The starting design is a 120-residue nanobody that lies across helices and loops of its target, a SnoaL-like domain-containing protein from leotiomyceta. Every structure and binding effect described here is computed rather than measured.

Target sequence: MDTESVMKQLQAMEAKIEKLTAEADVRKLQHIYGYYLDKCLYKEVVDLFSDSPDAYVQFLNGRFRGKDSIRRLFIDRWSNYFVGGRNGPIHGWLLDHFIGQDVVDFQPGTNTAKYRGRTLMSAGTHKTLNPEYPGGQRQWWEGGVYENEYIKEDGVWKIFRLRYHPFWHGSVEKGWQDADKFVPLFKETYPANPQGPDELWDGGDLWPDTRVVPFHYVHPVTGRQVADEDLQAPKWREPASSAPPARVIDDWTA

Starting nanobody: EVQLVESGGGVVQPGGSLRLSCAASGFIIRREVMYWYRQAAGIERELIARIDYEGSTDYVDSVKGRFTISRDNSENTMYLQMNSLRAEDTGLYYCAKVDMSFFDFDKIIWGQGTLVTVSS

Predicted complex (target, then binder):
Amino acid sequence: MDTESVMKQLQAMEAKIEKLTAEADVRKLQHIYGYYLDKCLYKEVVDLFSDSPDAYVQFLNGRFRGKDSIRRLFIDRWSNYFVGGRNGPIHGWLLDHFIGQDVVDFQPGTNTAKYRGRTLMSAGTHKTLNPEYPGGQRQWWEGGVYENEYIKEDGVWKIFRLRYHPFWHGSVEKGWQDADKFVPLFKETYPANPQGPDELWDGGDLWPDTRVVPFHYVHPVTGRQVADEDLQAPKWREPASSAPPARVIDDWTA
Amino acid sequence: EVQLVESGGGVVQPGGSLRLSCAASGFIIRREVMYWYRQAAGIERELIARIDYEGSTDYVDSVKGRFTISRDNSENTMYLQMNSLRAEDTGLYYCAKVDMSFFDFDKIIWGQGTLVTVSS
């Protein structure tokens, strides 16, 4: 084996090592995000993100673009709501994300990676939680999907775009079967809403109106993308119903 | 009941100063991100200043260096010190906070406003 052939093999091995290492590091980074998030260490969460003005978090139908806006979501809103403005946990407040089943893809020679993962999340209060904290006595759970991007800057992997798509959200008592209208969407952007997103984005419907979150990857056997028409929620079917009208809005204004 | 009550508005000459107060009741102001908005006649409300839990502040460019947001946690009161006032600063000034309802990110609690008039 001549010198040129050995160098080509070493370069191919280096690319494989780069790919495996990057995908492991990105998976670790996303799991670390979950552990900081669960203990309301929101300063540590924000610090996982790139300082690029193109970095964002997508939550519900909104995107929070740039580090100041990302801080607005996690610190101004979530810290205030969950832990009274502190960094870290309080007595009797539960936040518990299982994040995993991840698919991570990195192309050697680039500086970005893509990630699909899922979460099952439980949240709520212990009965001994001080009632002066917001949210009251609650128990809920939620399932969702991430389709994220990460960027390597100066040798350090950071979260570049965190796209969270909740599929279902329900109280523990009623579950997903009775879960409708639990989480209202954003109506206004920053600064009209001082804790609002920078832009509104239609990321799909919450349960029970579903859509397939698009995949960052092609089918691993066929090499094809899922057809666009198969990503949409099914059209309304006419089972036994003739599509009766929704409840009259006036019931809500009385 | 959560309430915000503004005071300290009035008539002032250009280049003058005013200090606005926002008295909070029904919640602890230290635990909140607090905001000042203003509204000139015929215009949408404009966010002008913000103070967070750590006392970090942000301002819209048109007021940077002239206005200072602060709070006194012992009095449960937020302030807006306004210096070098200009005619375009005339309007109703509101303090605000986001309602801490879990499921309503758009709900904002407003004070009733205090009028600032900058005229010669």
């Amino acid at each position: 084996m001549d010198t040129e052939s050995v160098m080509k093999q070493l370069q191919a091995m280096e690319a494989k090592i780069e790919k495996l290492t990057a995908e492991a590091d990105v998976r670790k980074l996303q799991h670390i995000y979950g552990y900081y998030l669960d203990k309301c260490l929101y300063k540590e969460v924000v610090d996982l993100f790139s300082d690029s003005p193109d970095a964002y978090v997508q939550f519900l139908n909104g995107r929070f673009r740039g580090k100041d806006s990302i801080r607005r979501l996690f610190i101004d809103r979530w810290s205030n709501y969950f832990v009274g403005g502190r960094n870290g946990p309080i007595h009797g407040w539960l936040l518990d994300h299982f994040i995993g089943q991840d698919v991570v893809d990195f192309q050697p020679g680039t500086n970005t990676a893509k990630y699909r993962g899922r979460t099952l999340m439980s949240a709520g209060t212990h009965k001994t939680l001080n009632p002066e904290y917001p949210g009251g006595q609650r128990q809920w759970w939620e399932g969702g999907v991430y389709e994220n991007e990460y960027i390597k800057e100066d040798g350090v992997w950071k979260i570049f775009r965190l796209r969270y798509h909740p599929f279902w959200h329900g109280s523990v008592e009623k579950g997903w079967q009775d879960a409708d209208k639990f989480v209202p969407l954003f109506k206004e952007t920053y600064p009209a809403n001082p804790q609002g997103p920078d832009e509104l984005w239609d990321g799909g419907d919450l349960w029970p109106d579903t859509r397939v979150v698009p995949f960052h990857y092609v089918h691993p056997v066929t090499g094809r993308q899922v057809a666009d028409e198969d990503l949409q929620a099914p059209k309304w079917r006419e089972p036994a119903s003739s599509a009766p009208p929704a409840r009259v809005i006036d019931d809500w204004t009385a | 009941e959560v309430q915000l009550v503004e005071s300290g508005g009035g008539v002032v000459q250009p280049g003058g100063s005013l200090r606005l107060s926002c008295a909070a009741s029904g919640f602890i102001i230290r635990r909140e991100v607090m905001y000042w908005y203003r509204q000139a006649a015929g215009i949408e409300r404009e966010l002008i200043a913000r103070i967070d839990y750590e006392g970090s502040t942000d301002y819209v460019d048109s007021v940077k260096g002239r206005f200072t947001i602060s709070r006194d946690n012992s009095e449960n009161t937020m302030y807006l010190q306004m210096n070098s006032l200009r005619a375009e600063d005339t309007g109703l000034y509101y303090c605000a906070k986001v309602d801490m309802s879990f499921f309503d990110f758009d709900k904002i609690i407003w004070g009733q406003g205090t009028l600032v008039t900058v005229s010669s």

Numbering runs sequentially along each chain and follows no antibody scheme. The binder's CDR2 faces the helices, where its Arg50 and Glu54 form salt bridges with target Asp76 and Lys43, respectively. Binder Tyr35 in CDR1, framework residues Tyr37 and Leu47, and much of CDR3 meet the target loop running from Phe182 to Gln195. Each mutant is made from, and compared with, the best design so far, called the incumbent.

## Mutant 1: position 105

The substitution is phenylalanine 105 to proline, in CDR3. The phenylalanine rests against target Phe59, Leu60, Arg77, Trp78 and Phe186, and its backbone hydrogen-bonds to Asn193. Predicted binding surpasses that of the starting design, and this mutant becomes the incumbent. Pro105 lies against target Pro184 and Phe186, keeps the Asn193 bond and adds a backbone bond to Arg77. Proline's rigidity may hold CDR3 in a shape suited to these bonds.

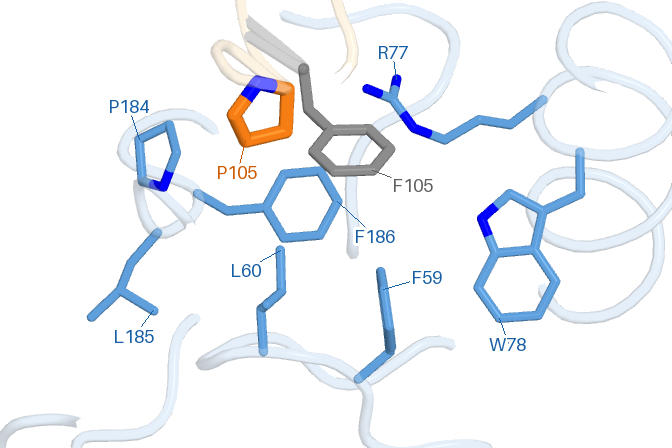
Phenylalanine 105 to proline, with the old side chain gray, the new one orange, and target residues including Arg77, Pro184 and Phe186 blue. The close-ups each come from a single predicted structure, whose polar contacts are dashed; the text follows the consensus of the predictions, so the two can differ.

## Mutant 2: positions 35, 50, 98 and 102

This mutant combines tyrosine 35 to phenylalanine, arginine 50 to histidine, valine 98 to isoleucine and phenylalanine 102 to proline. Binder Tyr35 and Val98 touch target Pro194 and Gln195, Arg50 pairs with target Asp76, and Phe102 meets target Tyr81, Arg138, Trp140 and His169. The modelled interaction loses much strength against the incumbent. The binder cannot be placed reliably, so no particular contact can be blamed.

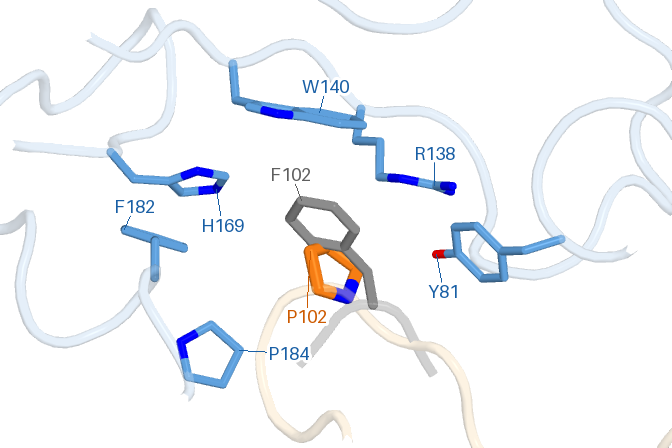
Phenylalanine 102 to proline, with target Tyr81, Arg138, Trp140 and His169.

## Mutant 3: position 106

Aspartate 106 to phenylalanine replaces a CDR3 residue that hydrogen-bonds to target Asn193 and the backbone of Lys187 and Glu188. It leaves the binder's predicted hold far looser than the incumbent's. Phe106 touches target Pro184 and Phe186 but makes none of those bonds, and binder Pro105 loses its bond to target Asn193. Nonpolar contact apparently cannot replace this polar anchoring.

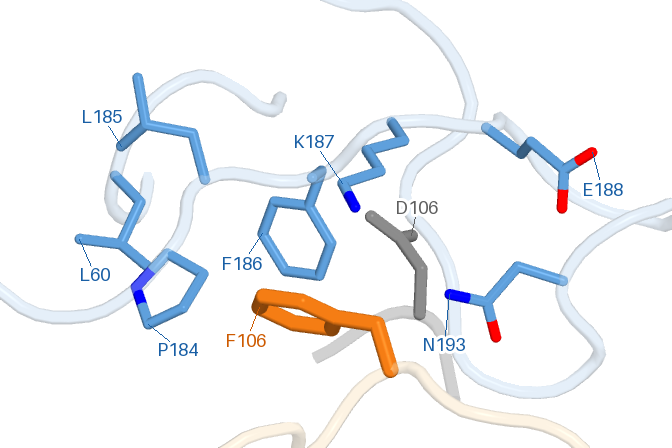
Aspartate 106 to phenylalanine, with target Phe186, Lys187, Glu188 and Asn193.

## Mutant 4: positions 31, 32, 103 and 108

The substitutions are arginine 31 to leucine, glutamate 32 to histidine, phenylalanine 103 to tyrosine and isoleucine 108 to asparagine. In CDR1, Arg31 grazes target Asn80 and Gly84, and Glu32 hydrogen-bonds to that asparagine. In CDR3, Phe103 contacts target Arg138, Phe182 and Pro184, and Ile108 covers target Pro194. The mutant is expected to bind far less tightly than the incumbent. No dependable arrangement emerges, leaving the cause unresolved.

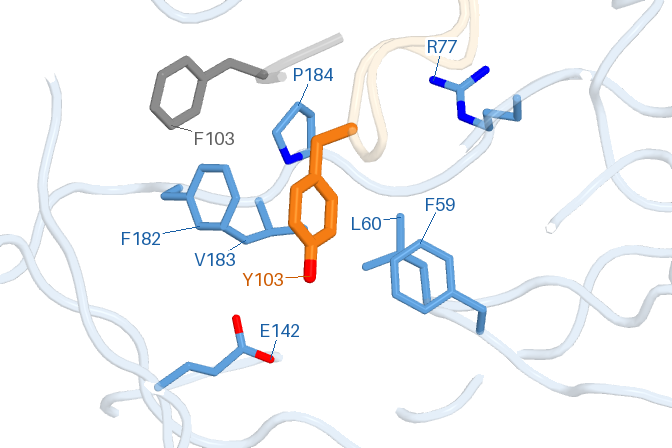
Phenylalanine 103 to tyrosine, laid onto the earlier design's pose, with target Arg77, Phe182 and Pro184.

## Mutant 5: position 103

Phenylalanine 103 to arginine removes the ring lying against target Arg138, Phe182 and Pro184. With this substitution, the complex is predicted to be about as stable as before, and the incumbent stays. Arg103 only brushes target Pro184, which suggests that the ring's contacts contribute little.

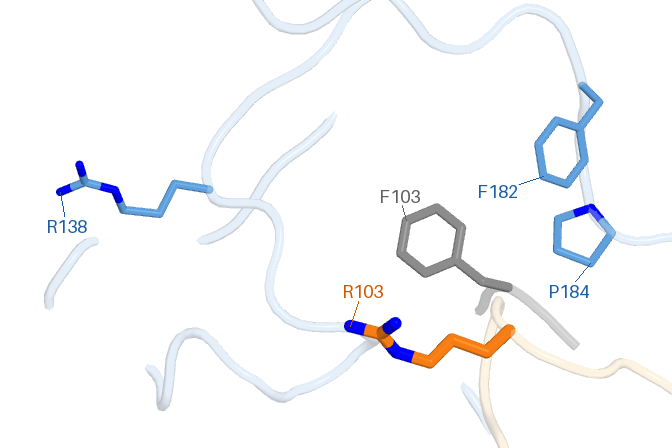
Phenylalanine 103 to arginine, with target Arg138, Phe182 and Pro184.

## Mutant 6: position 106

Aspartate 106 to glutamate lengthens the side chain bonded to target Lys187, Glu188 and Asn193. Computed binding trails that of the incumbent. Glu106 keeps those hydrogen bonds, but its charge comes close to target Glu188, and binder Pro105 loses its backbone bond to target Arg77. Repulsion and a small loop shift may outweigh new contacts between binder Phe103 and target Trp140 and His169.

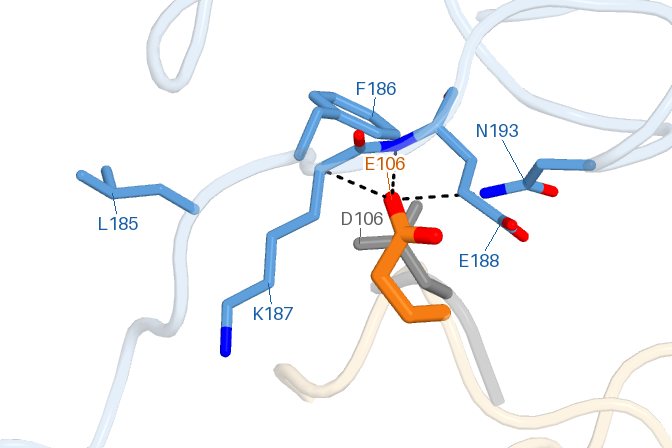
Aspartate 106 to glutamate, with target Lys187, Glu188 and Asn193.

## Mutant 7: position 35

Tyrosine 35 to methionine replaces a residue that sits against target Pro194 and hydrogen-bonds to Gln195. The predicted interaction is much weaker than the incumbent's, and the binder's placement becomes uncertain. Flexible methionine offers neither a flat ring for the proline nor a hydroxyl for the glutamine, and either loss could matter.

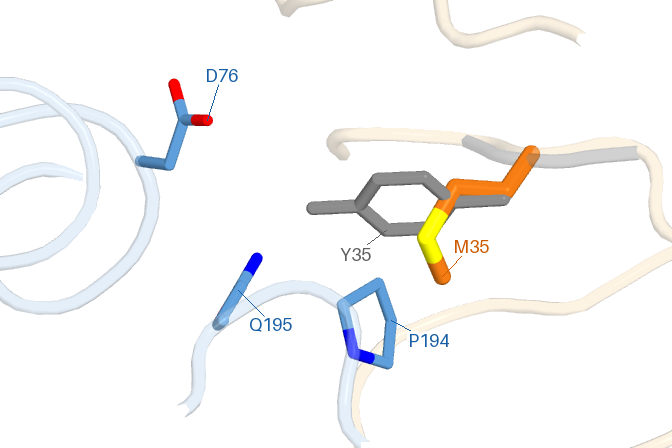
Tyrosine 35 to methionine, laid onto the earlier design's pose, with target Asp76, Pro194 and Gln195.

## Mutant 8: position 53

Tyrosine 53 to arginine alters a CDR2 residue that lies on target Asn80 and Gly85 and bonds to the backbone of Asp76 and Asn80. The modelled hold remains about as it was, and the incumbent is kept. Arg53 covers the same residues and hydrogen-bonds to target Asn80 and the Ile75 backbone, so its long side chain seems to stand in for the ring.

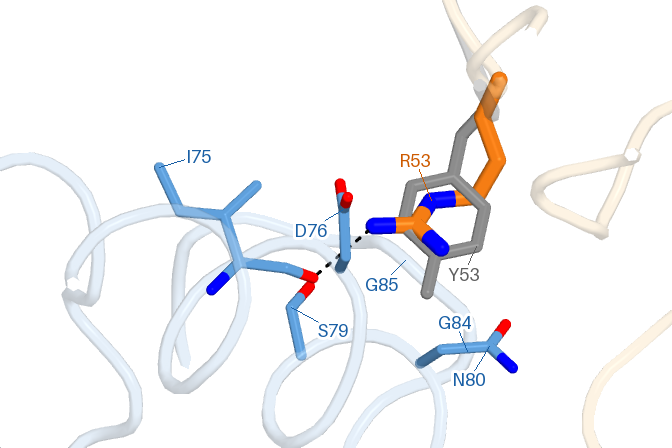
Tyrosine 53 to arginine, with target Ile75, Asp76, Asn80 and Gly85.

## Mutant 9: positions 50, 53, 98 and 103

Here arginine 50 to glutamate joins tyrosine 53 to phenylalanine, valine 98 to isoleucine and phenylalanine 103 to tyrosine. The old residues' target partners include Asp76, Asn80, Gln195 and Arg138, respectively. The prediction is that the nanobody binds far less tightly than the incumbent. Phe53 and Ile98 keep their packing, though the former loses the tyrosine's hydrogen bonds, and Tyr103 bonds to target Arg138. Glu50 turns the salt bridge with target Asp76 into a meeting of like charges, the likeliest cause, although it is not tested alone.

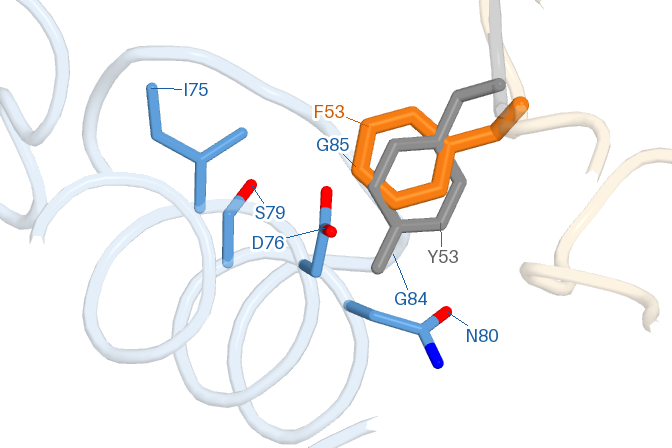
Tyrosine 53 to phenylalanine, with target Ile75, Asn80 and Gly85.

## Mutant 10: position 102

Phenylalanine 102 to threonine shortens the CDR3 side chain that meets target Tyr81, Arg138, Trp140 and His169. Once the binder acquires it, the complex is predicted to be more stable, and this mutant becomes the incumbent. Thr102 makes only glancing contact with target Tyr81, against which binder Phe103 now settles. The smaller residue may let the loop sit more comfortably, but the contacts alone do not explain the gain.

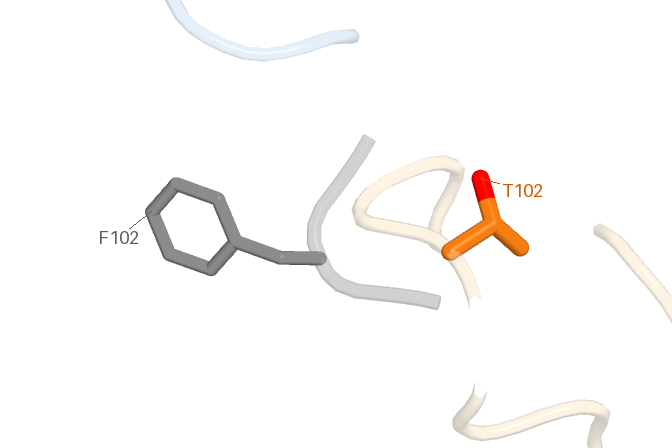
Phenylalanine 102 to threonine, with the old binder laid onto the new pose and no target residue near enough to draw.

## Mutant 11: positions 33, 53, 98 and 100

This mutant carries valine 33 to tyrosine, tyrosine 53 to aspartate, valine 98 to histidine and methionine 100 to glutamate. The valines touch target Asp76 and Gln195, respectively, the tyrosine Ile75, Asn80 and Gly85, and the methionine Asn80 and Tyr81. Predicted binding falls far behind the incumbent's, with no trustworthy placement. Added acids and bulk around the helix bearing target Asp76 may be responsible, but their effects cannot be separated.

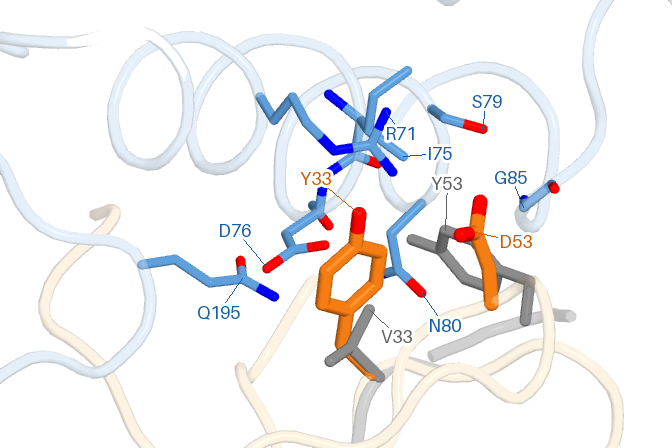
Tyrosine 53 to aspartate and valine 33 to tyrosine, laid onto the earlier design's pose, with target Ile75, Asp76 and Asn80.

## Mutant 12: position 104

Aspartate 104 to proline changes a CDR3 residue that only skims target Arg77 and Pro184. The computed interaction loses a great deal of strength against the incumbent, and the binding geometry is left uncertain. With so little contact to lose, proline probably forces an unsuitable backbone shape, in contrast to its effect at position 105.

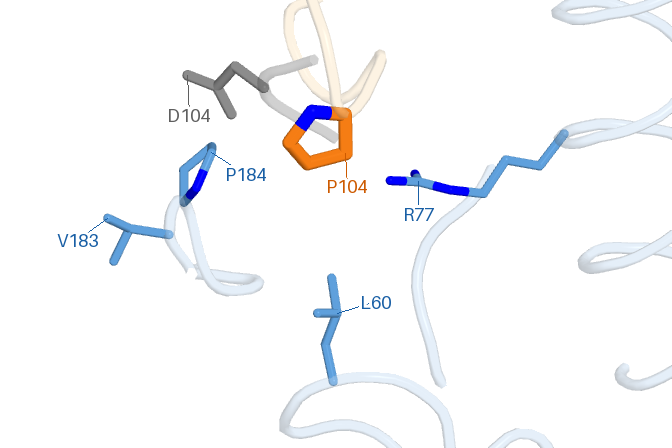
Aspartate 104 to proline, with target Leu60, Arg77, Val183 and Pro184.

## Mutant 13: positions 31, 50, 103 and 105

The substitutions are arginine 31 to lysine, arginine 50 to glutamate, phenylalanine 103 to tryptophan and proline 105 to glutamine. In that order, the old residues meet target Gly84, Asp76, a patch including Tyr81 and Arg138, and Pro184 to Phe186. Together the changes leave the predicted hold far looser than the incumbent's. Gln105 gains hydrogen bonds to target Arg77 and Pro184, but Glu50 again confronts the like charge of target Asp76. That repulsion is a plausible cause, perhaps compounded by losing proline's rigidity.

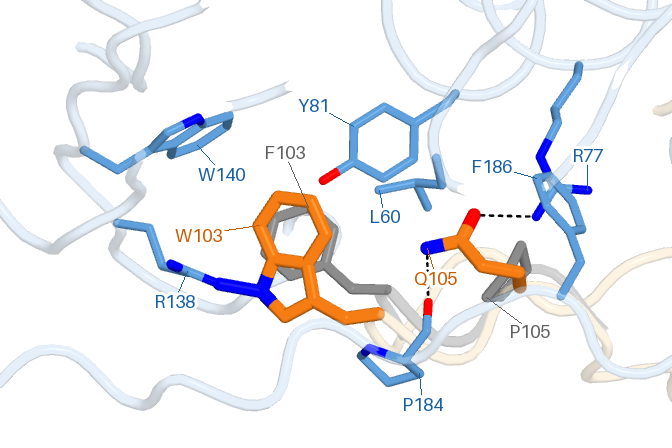
Proline 105 to glutamine and phenylalanine 103 to tryptophan, with target Arg77, Arg138, Trp140 and Pro184.

## Mutant 14: positions 32, 53, 58 and 100

This mutant combines glutamate 32 to asparagine, tyrosine 53 to phenylalanine, aspartate 58 to serine and methionine 100 to threonine. Binder Glu32, Tyr53 and Met100 all meet target Asn80, whereas Asp58 has no lasting partner on the target. The mutant is expected to bind more tightly and becomes the incumbent. Asn32 gives up the bond to target Asn80, Phe53 loses a hydrogen bond but extends onto target Ser79 and Gly84, and Thr100 keeps the methionine's contacts. The backbone of binder Thr102 now bonds to target Tyr81. A closer fit around this helix may explain the gain, which belongs to the set as a whole.

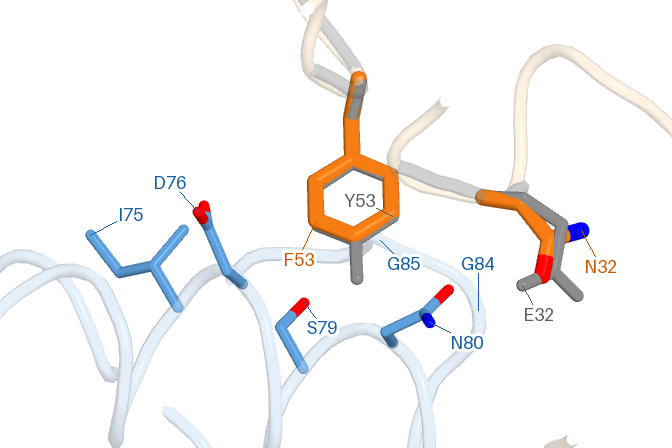
Tyrosine 53 to phenylalanine and glutamate 32 to asparagine, with target Ser79, Asn80, Gly84 and Gly85.

## Mutant 15: position 103

Phenylalanine 103 to leucine replaces a ring now resting on target Tyr81. With leucine in place, the modelled complex is about as stable as before, and the substitution is not retained. Leu103 lightly touches target Arg77, Tyr81, Arg138 and Pro184, again suggesting that this position needs no aromatic ring.

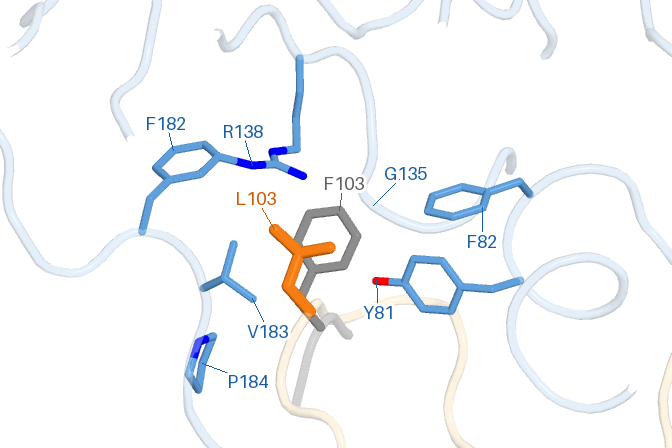
Phenylalanine 103 to leucine, with target Tyr81, Arg138 and Pro184.

## Mutant 16: position 104

Aspartate 104 to glutamate extends a side chain that scarcely reaches target Pro184. Predicted binding resembles that of the incumbent, which stays. Glu104 lies more fully against that proline without evident benefit, consistent with backbone shape mattering more here than side-chain contact.

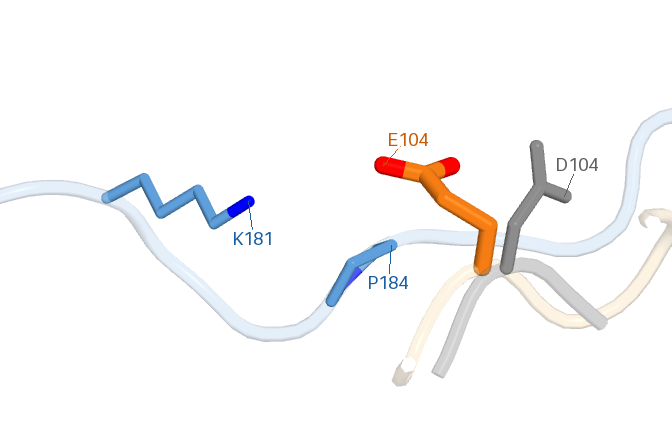
Aspartate 104 to glutamate, with target Lys181 and Pro184.

## The resulting design

Mutant 14 is the best of the series, with a confidently modelled interface and predicted binding far better than the starting design's. It carries Pro105 from mutant 1, Thr102 from mutant 10, and its own Asn32, Phe53, Ser58 and Thr100.

Final nanobody: EVQLVESGGGVVQPGGSLRLSCAASGFIIRRNVMYWYRQAAGIERELIARIDFEGSTSYVDSVKGRFTISRDNSENTMYLQMNSLRAEDTGLYYCAKVDTSTFDPDKIIWGQGTLVTVSS

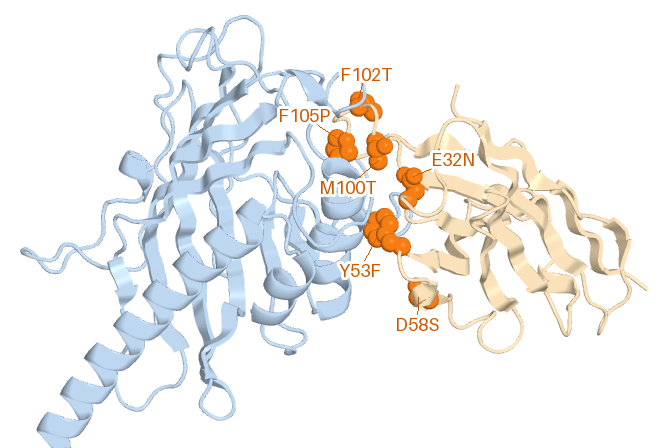
The whole final complex, with the target pale blue, the binder pale orange and side chains that differ from the start as orange spheres.

Along the target loop from Pro184 to Gln195, the predictions favor a binder with proline at 105, a short aspartate at 106 to bond with the target backbone, and tyrosine at 35 against target Pro194 and Gln195. On the helical side they favor arginine at 50 opposite target Asp76, although it is only ever varied alongside other positions, and a large side chain at 53 over target Asn80 and Gly85. Small threonine is preferred to phenylalanine at 102, while 103 tolerates arginine or leucine. Binder Tyr37, Leu47 and Glu54 also contact the target but remain untested.

The predictions argue against an acid facing target Asp76, a longer or aromatic residue at binder position 106, methionine at 35 and proline at 104.